# Reading a nanobody's interface with a transposase

The target is a transposase from Burkholderiaceae, or possibly one domain of it.

Target sequence: MLFPPLRVRMKRKPVRGTLARYEERIVEVLGEARGQRVMIRSIHPDGIERQTAVKWVNLLPLDGQLF

Its binding site spans strands, where hydrophobic Leu19, Ile26 and Ile43 lie among charged Arg21, Arg25, Glu28 and Arg41, and loops that include Glu24 and the tail from Leu62 to Phe67.

The binder is a 126-residue nanobody, with three variable loops (CDR1 to CDR3) on a framework.

Starting sequence: QVQLVESGGGPVEAGGSLRLSCAASGRTSSSLLMAWFRQAPGKEREFLSVLFWSSGSPSIADSVKGRFTMSRDPAKITVYLQMNGLKPEDTAVYYCAAFDASKPIRGPFLTGPYDWGQGTQVTVSS

Folding the sequences together gives this model.
Amino acid sequence: MLFPPLRVRMKRKPVRGTLARYEERIVEVLGEARGQRVMIRSIHPDGIERQTAVKWVNLLPLDGQLF
Amino acid sequence: QVQLVESGGGPVEAGGSLRLSCAASGRTSSSLLMAWFRQAPGKEREFLSVLFWSSGSPSIADSVKGRFTMSRDPAKITVYLQMNGLKPEDTAVYYCAAFDASKPIRGPFLTGPYDWGQGTQVTVSS
């Protein structure tokens, strides 16, 4: 039995074009925003695209999301 | 459902290059997310790269950053994995996967939910 790996966090503020996990969605970073945030792009049902500013520390890198 | 066909695998000498292709068909949309994974014998599946179809912006896993790049052909629903500086440890079956980015992910990104291709073998000789 192996110990589960620890969840990997973003090490640095992601740059434009980075794909990451935010909550239950894969999102694209569009650029910097105020207050330690980045603007992200998410796609929702019926083709709706949403853009919102989120704290970049709440993004998870895709290759670190094994569990 | 999205149907995926990988091609471009084969034998290659260490230090060499290969370009893999993955053509998508079926129920595709602008919300398509396409990814490359690989699985070496006796190892777990490894994430390599992912791309939002609508923007064409790829994210590359740190383990292969600098050697592998991912791109798309905007004229057709096809993505590529360019692999340079190949090493024997890159020997694996390479899989293309597709996911509808409008759907939530309720678990590890590595496990999907994805539609998968059948894979293409890459064998790197020393």

Numbering is sequential along each chain, following no antibody scheme. All structures and changes in binding here are computed, not measured. Each variant is compared with the parent sequence, meaning the best design so far.

## 1. p.Phe99Leu

Binder Phe99, in CDR3, has no steady contact with the target. The predicted effect of p.Phe99Leu on binding: probable improvement.

Leu99 makes no steady contact either, so the benefit may be indirect. Binder Ser55 gains a hydrogen bond to target Arg41, and CDR3 gains packing against target Glu24 and Pro45, though some packing elsewhere is lost. The swap is kept.

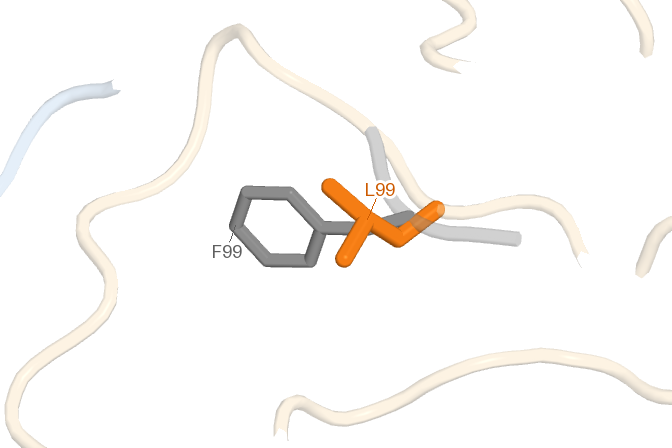
The p.Phe99Leu site, old side chain gray and new orange; target residues, blue in other close-ups, are too distant to appear. These views use one predicted model apiece and draw its polar contacts as dashes; only those that persist from model to model count as bonds in the text.

## 2. p.Ser59Gly

Binder Ser59, in CDR2, rests against target Leu19. What p.Ser59Gly produces, in the prediction, is weaker binding.

Glycine only grazes Leu19. Removing the side chain probably costs packing and may loosen the backbone. Ser59 stays.

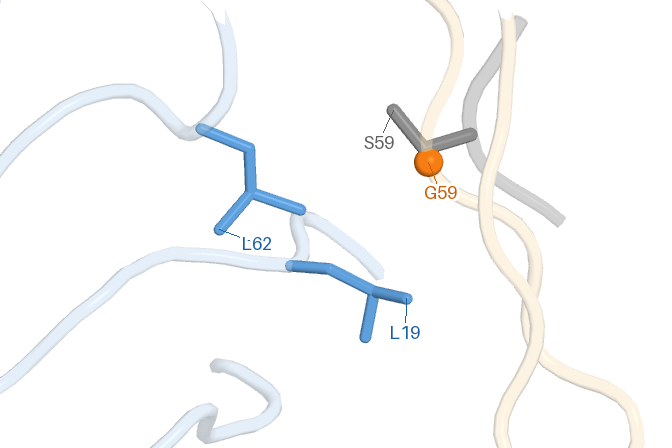
The p.Ser59Gly swap beside target Leu19 and Leu62.

## 3. p.Phe52Leu + p.Pro58Thr + p.Leu110Ala

In CDR2, Phe52 touches target Leu19, Ile26, Val27, Glu28 and Ile43. Neither CDR2's Pro58 nor CDR3's Leu110 has a steady contact. Taken together, these swaps may well bind the target more tightly than the parent sequence, according to the model.

Leu52 retains the Leu19 and Ile43 contacts, Thr58 forms backbone hydrogen bonds with target Gly17 and Leu19, and Ala110 has no steady partner. The backbone pairing plausibly helps, but this variant cannot separate the swaps. All three are carried forward.

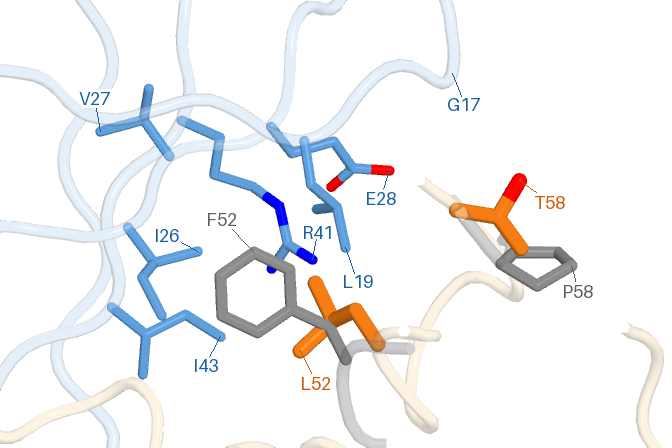
The p.Phe52Leu + p.Pro58Thr swaps, with target residues including Gly17, Leu19, Glu28 and Ile43.

## 4. p.Ser55Ile

Binder Ser55, in CDR2, hydrogen-bonds to target Glu28. Modeling suggests that, upon p.Ser55Ile, the binder loses a great deal of affinity.

Isoleucine lies against target Glu28 and Arg41 but has no hydroxyl to offer, and binder Thr58 loses its backbone pairing. A bulky, nonpolar group probably suits this charged spot poorly. Ser55 stays.

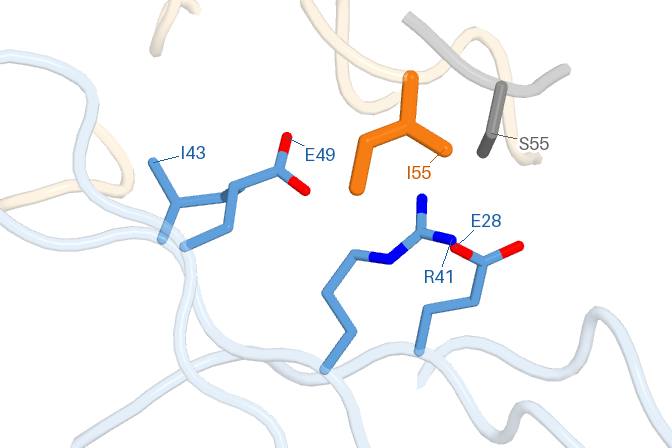
The p.Ser55Ile swap among target Glu28, Arg41, Ile43 and Glu49.

## 5. p.Thr58Pro

Binder Thr58 pairs with the backbone of target Gly17 and Leu19, and this swap restores the original proline. The variant's affinity is estimated to be lower than that of the parent sequence.

The pairing disappears, as does binder Ser57's hydrogen bond to target Glu28. Proline lacks a backbone NH and restricts the chain's shape, which likely explains the loss and supports a role for Thr58 in variant 3. Threonine remains.

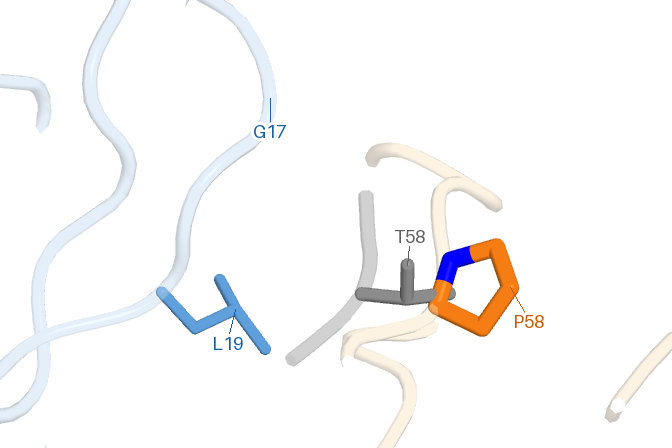
The p.Thr58Pro swap next to target Gly17 and Leu19.

## 6. p.Phe109Arg

Binder Phe109, in CDR3, contacts target Ile26 and Leu62. Should p.Phe109Arg be made, recognition of the target is predicted to improve.

Arg109 has no steady contact at this stage, but binder Phe37, Phe47 and Leu99 all now meet target Phe67. Replacing the ring may let the target's tail settle against this hydrophobic patch. The swap joins the parent sequence.

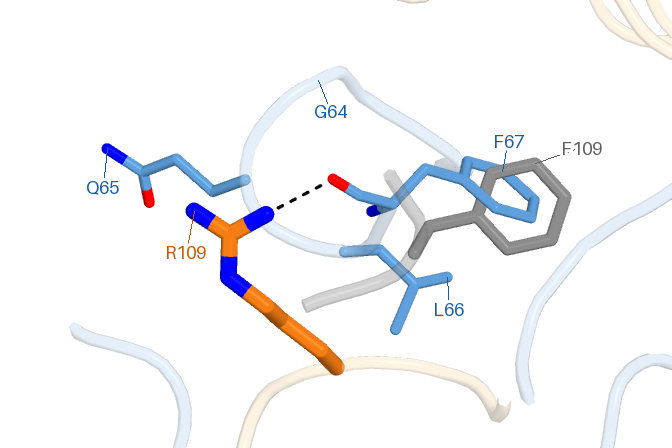
The p.Phe109Arg swap near target Gly64 to Phe67, with the old binder laid onto the new pose.

## 7. p.Ile105Asn

Binder Ile105, in CDR3, nestles among target Arg21, Arg25, Ile26 and Leu66, and pairs with the backbone of Glu24. The forecast for p.Ile105Asn: probable impairment.

Asn105 holds none of these contacts, the pose shifts, and binder Ser102 loses its hydrogen bond to target Arg25. Isoleucine's hydrophobic bulk seems to anchor the loop, and it stays.

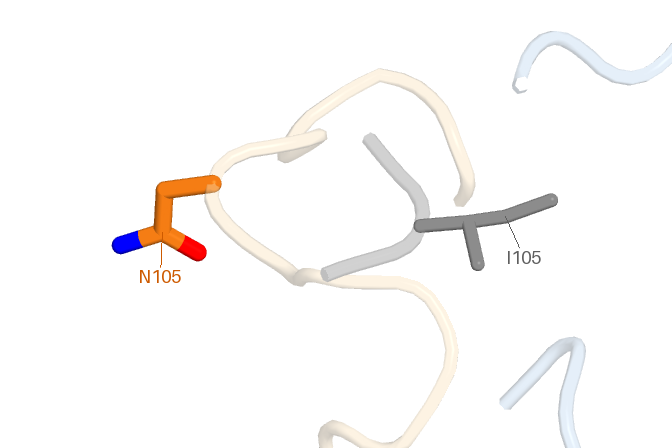
The p.Ile105Asn swap, with the old binder laid onto the new pose and no target residue near enough to draw.

## 8. p.Leu33Ala

Binder Leu33, in CDR1, only brushes target Leu19 and Ile26. What p.Leu33Ala produces is far weaker predicted binding.

The model can no longer place the binder reliably. Such light contacts do not explain so large a loss; perhaps leucine supports the neighboring loops. It is retained.

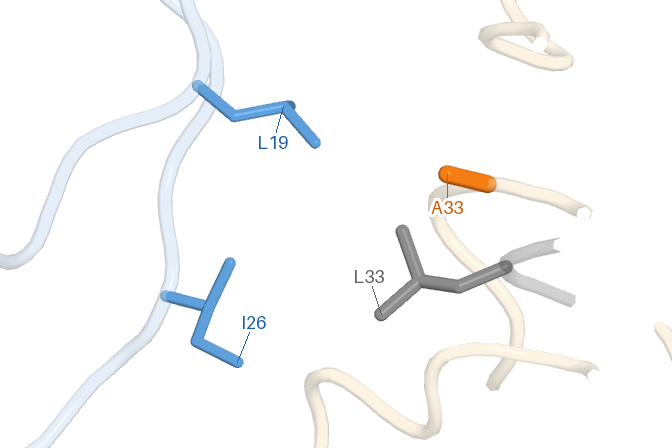
The p.Leu33Ala swap facing target Leu19 and Ile26.

## 9. p.Ser57Thr

Binder Ser57, in CDR2, touches target Gly17 and Leu19 and hydrogen-bonds to Glu28. Taken alone, p.Ser57Thr is predicted to leave binding much weaker than in the parent sequence.

Threonine preserves those contacts, yet its neighbor Thr58 loses its backbone pairing with the target. The extra methyl group may push this stretch out of alignment. Ser57 stays.

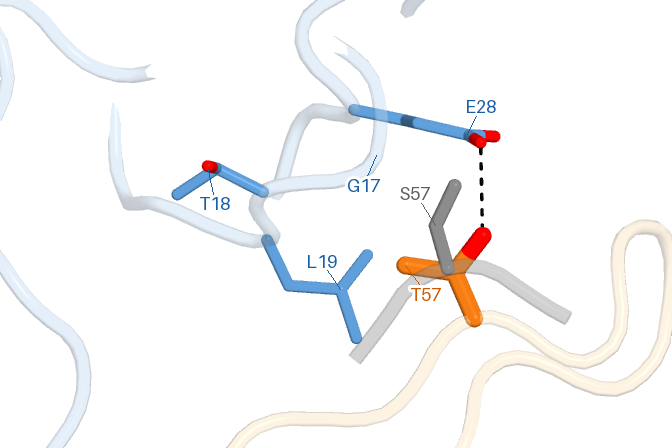
The p.Ser57Thr swap with target Gly17, Thr18, Leu19 and Glu28.

## 10. p.Ile105Tyr + p.Gly107Trp + p.Ala110Gln

In CDR3, Ile105 sits against target Arg21, Arg25, Ile26 and Leu66, Gly107 skims Arg21, and Ala110 by now touches Leu66 and Phe67. Modeling suggests that, with these swaps, the binder loses affinity.

The pose shifts. Trp107 takes over several of Ile105's partners, while Tyr105 and Gln110 make no steady contact. Losing the isoleucine may matter, as in variant 7, but no single swap can be blamed. None is kept.

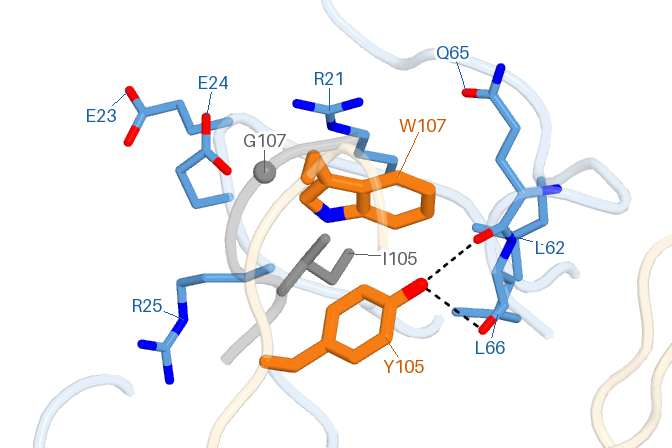
The p.Ile105Tyr + p.Gly107Trp swaps, with target residues including Arg21, Glu24, Leu62 and Leu66.

## 11. p.Ala110Asp

Binder Ala110 lies against target Leu66 and Phe67. The p.Ala110Asp variant's affinity is estimated to be close to that of the parent sequence.

Aspartate gives up both contacts, suggesting that alanine's small methyl group contributes little. The parent sequence is unchanged.

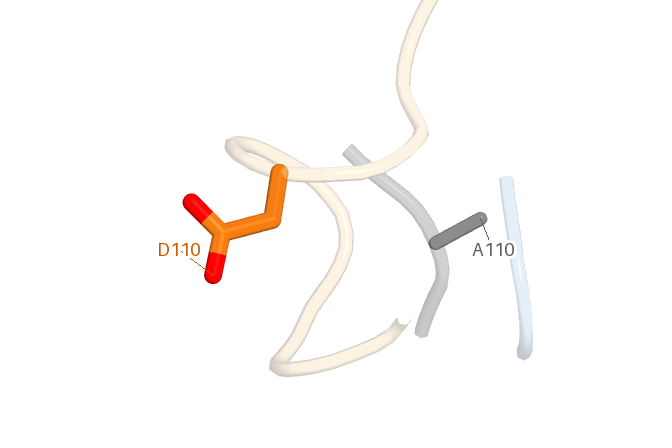
The p.Ala110Asp swap, with the old binder laid onto the new pose and no target residue within drawing range.

## 12. p.Leu51Ile + p.Leu52Glu + p.Ser59Phe

In CDR2, Leu51 scarcely reaches target Leu19, Leu52 contacts target Leu19, Glu28 and Ile43, and Ser59 meets target Leu19 and Leu62. Should these swaps be made, recognition is expected to deteriorate sharply.

No dependable pose emerges. Binder Glu52 might repel target Glu28, or Phe59 might crowd the interface, but their effects cannot be separated. All three swaps are dropped.

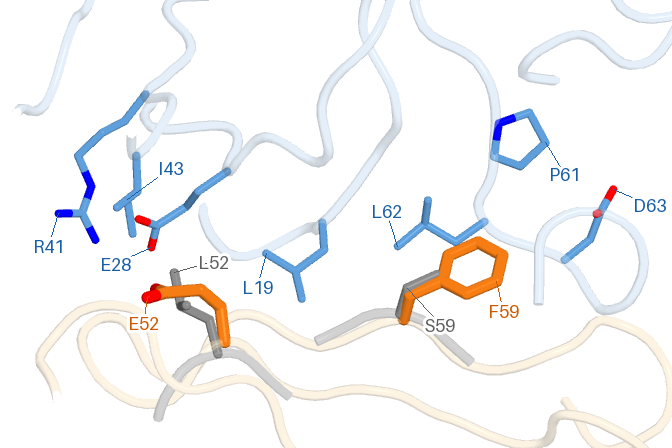
The p.Leu52Glu + p.Ser59Phe swaps laid onto the earlier pose, near target Leu19, Glu28, Ile43 and Leu62.

## 13. p.Pro104Asp

Binder Pro104, in CDR3, lightly touches target Glu24 and Arg25. The computed verdict on p.Pro104Asp: probably a wash.

Aspartate forms a salt bridge with Arg25 but also lies against Glu24. Like-charge repulsion and the cost of shedding water may cancel the gain. Pro104 stays.

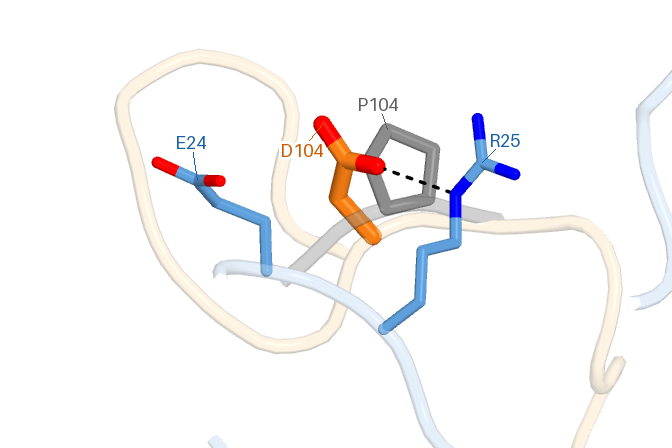
The p.Pro104Asp swap beside target Glu24 and Arg25.

## 14. p.Ala110Tyr

Binder Ala110 still contacts target Leu66 and Phe67. Taken alone, the p.Ala110Tyr variant may well bind more tightly than the parent sequence, the model predicts.

Tyrosine keeps both contacts and adds a backbone hydrogen bond with Leu66, while binder Gly107 regains one to target Arg21. The ring probably covers the hydrophobic tail better than alanine can. The swap is kept.

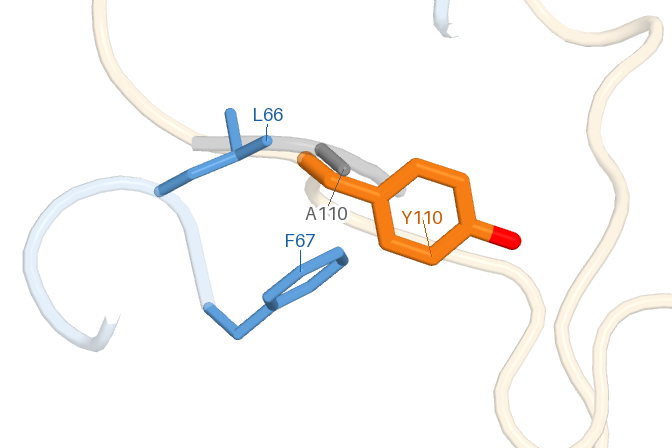
The p.Ala110Tyr swap with target Leu66 and Phe67.

## 15. p.Ser55Leu

Binder Ser55 still hydrogen-bonds to target Glu28. Modeling suggests that, upon p.Ser55Leu, the binder loses affinity.

Like isoleucine, leucine trades that bond for packing against target Glu28 and Arg41, though at a smaller predicted cost. Both results point to the value of the hydroxyl, and Ser55 remains.

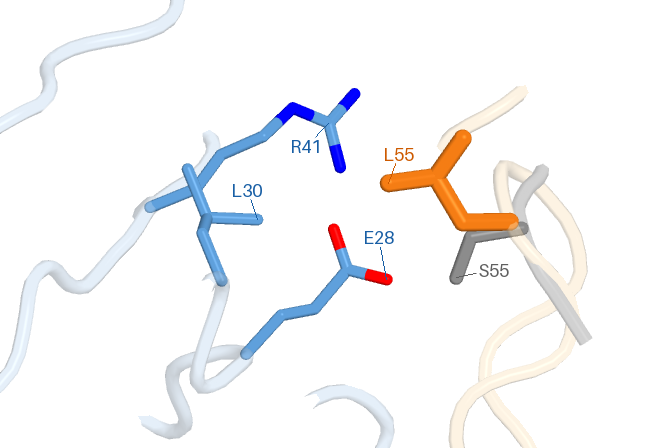
The p.Ser55Leu swap among target Glu28, Leu30 and Arg41.

## 16. p.Ser102Thr

Binder Ser102, in CDR3, touches target His44 and Pro45, and its backbone hydrogen-bonds to target Arg25. The variant's affinity is estimated to be about that of the parent sequence.

Threonine keeps these contacts and reaches target Ile43, which binder Ser31 releases. The exchange may simply balance out, and the swap is not adopted.

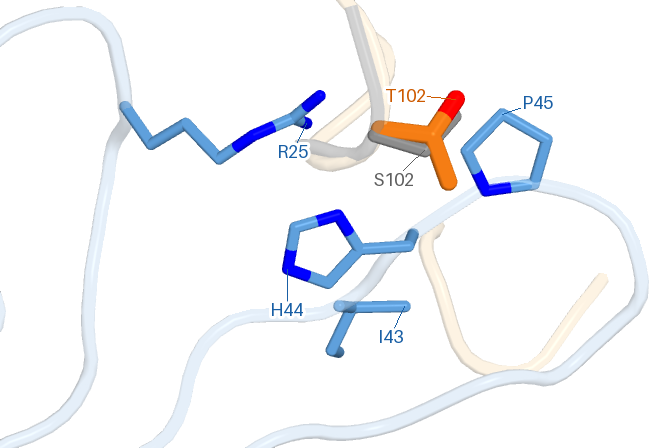
The p.Ser102Thr swap with target Arg25, Ile43, His44 and Pro45.

## What this target wants

The best design is variant 14, carrying p.Phe52Leu + p.Pro58Thr + p.Phe99Leu + p.Phe109Arg + p.Leu110Tyr relative to the start. It is predicted to bind far better, with a confidently modeled interface.

Final sequence: QVQLVESGGGPVEAGGSLRLSCAASGRTSSSLLMAWFRQAPGKEREFLSVLLWSSGSTSIADSVKGRFTMSRDPAKITVYLQMNGLKPEDTAVYYCAALDASKPIRGPRYTGPYDWGQGTQVTVSS

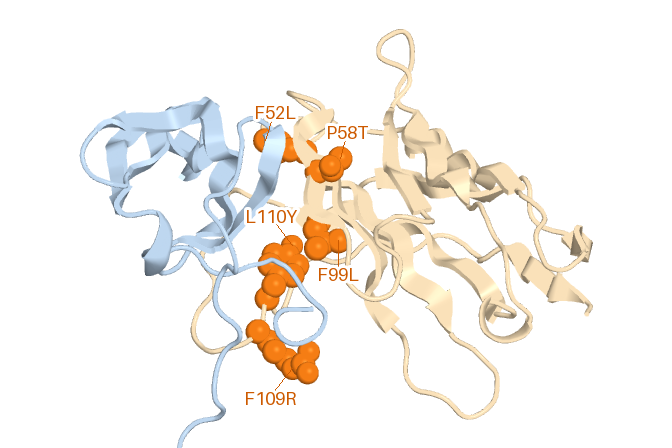
The final complex, target pale blue and binder pale orange, with side chains that differ from the start as orange spheres.

In CDR2, the predictions favor a backbone at position 58 that can pair with target Gly17 and Leu19, and small hydroxyl-bearing serines at 55 and 57 for target Glu28. Binder Leu52 and Ser59 cover target Leu19.

In CDR3, they favor hydrophobic Ile105 against target Ile26 and Leu66, and aromatic Tyr110 on the tail. Binder Leu99 joins framework Phe37 and Phe47 around target Phe67. Arginine is preferred to phenylalanine at 109, and in the final model it hydrogen-bonds to the backbone of target Gly64, Gln65 and Phe67.

The predictions argue against proline at binder position 58, bulky nonpolar groups at 55, threonine at 57, glycine at 59, asparagine at 105, and trimming Leu33 to alanine. An extra contact at 102 or 104 brings no clear predicted gain.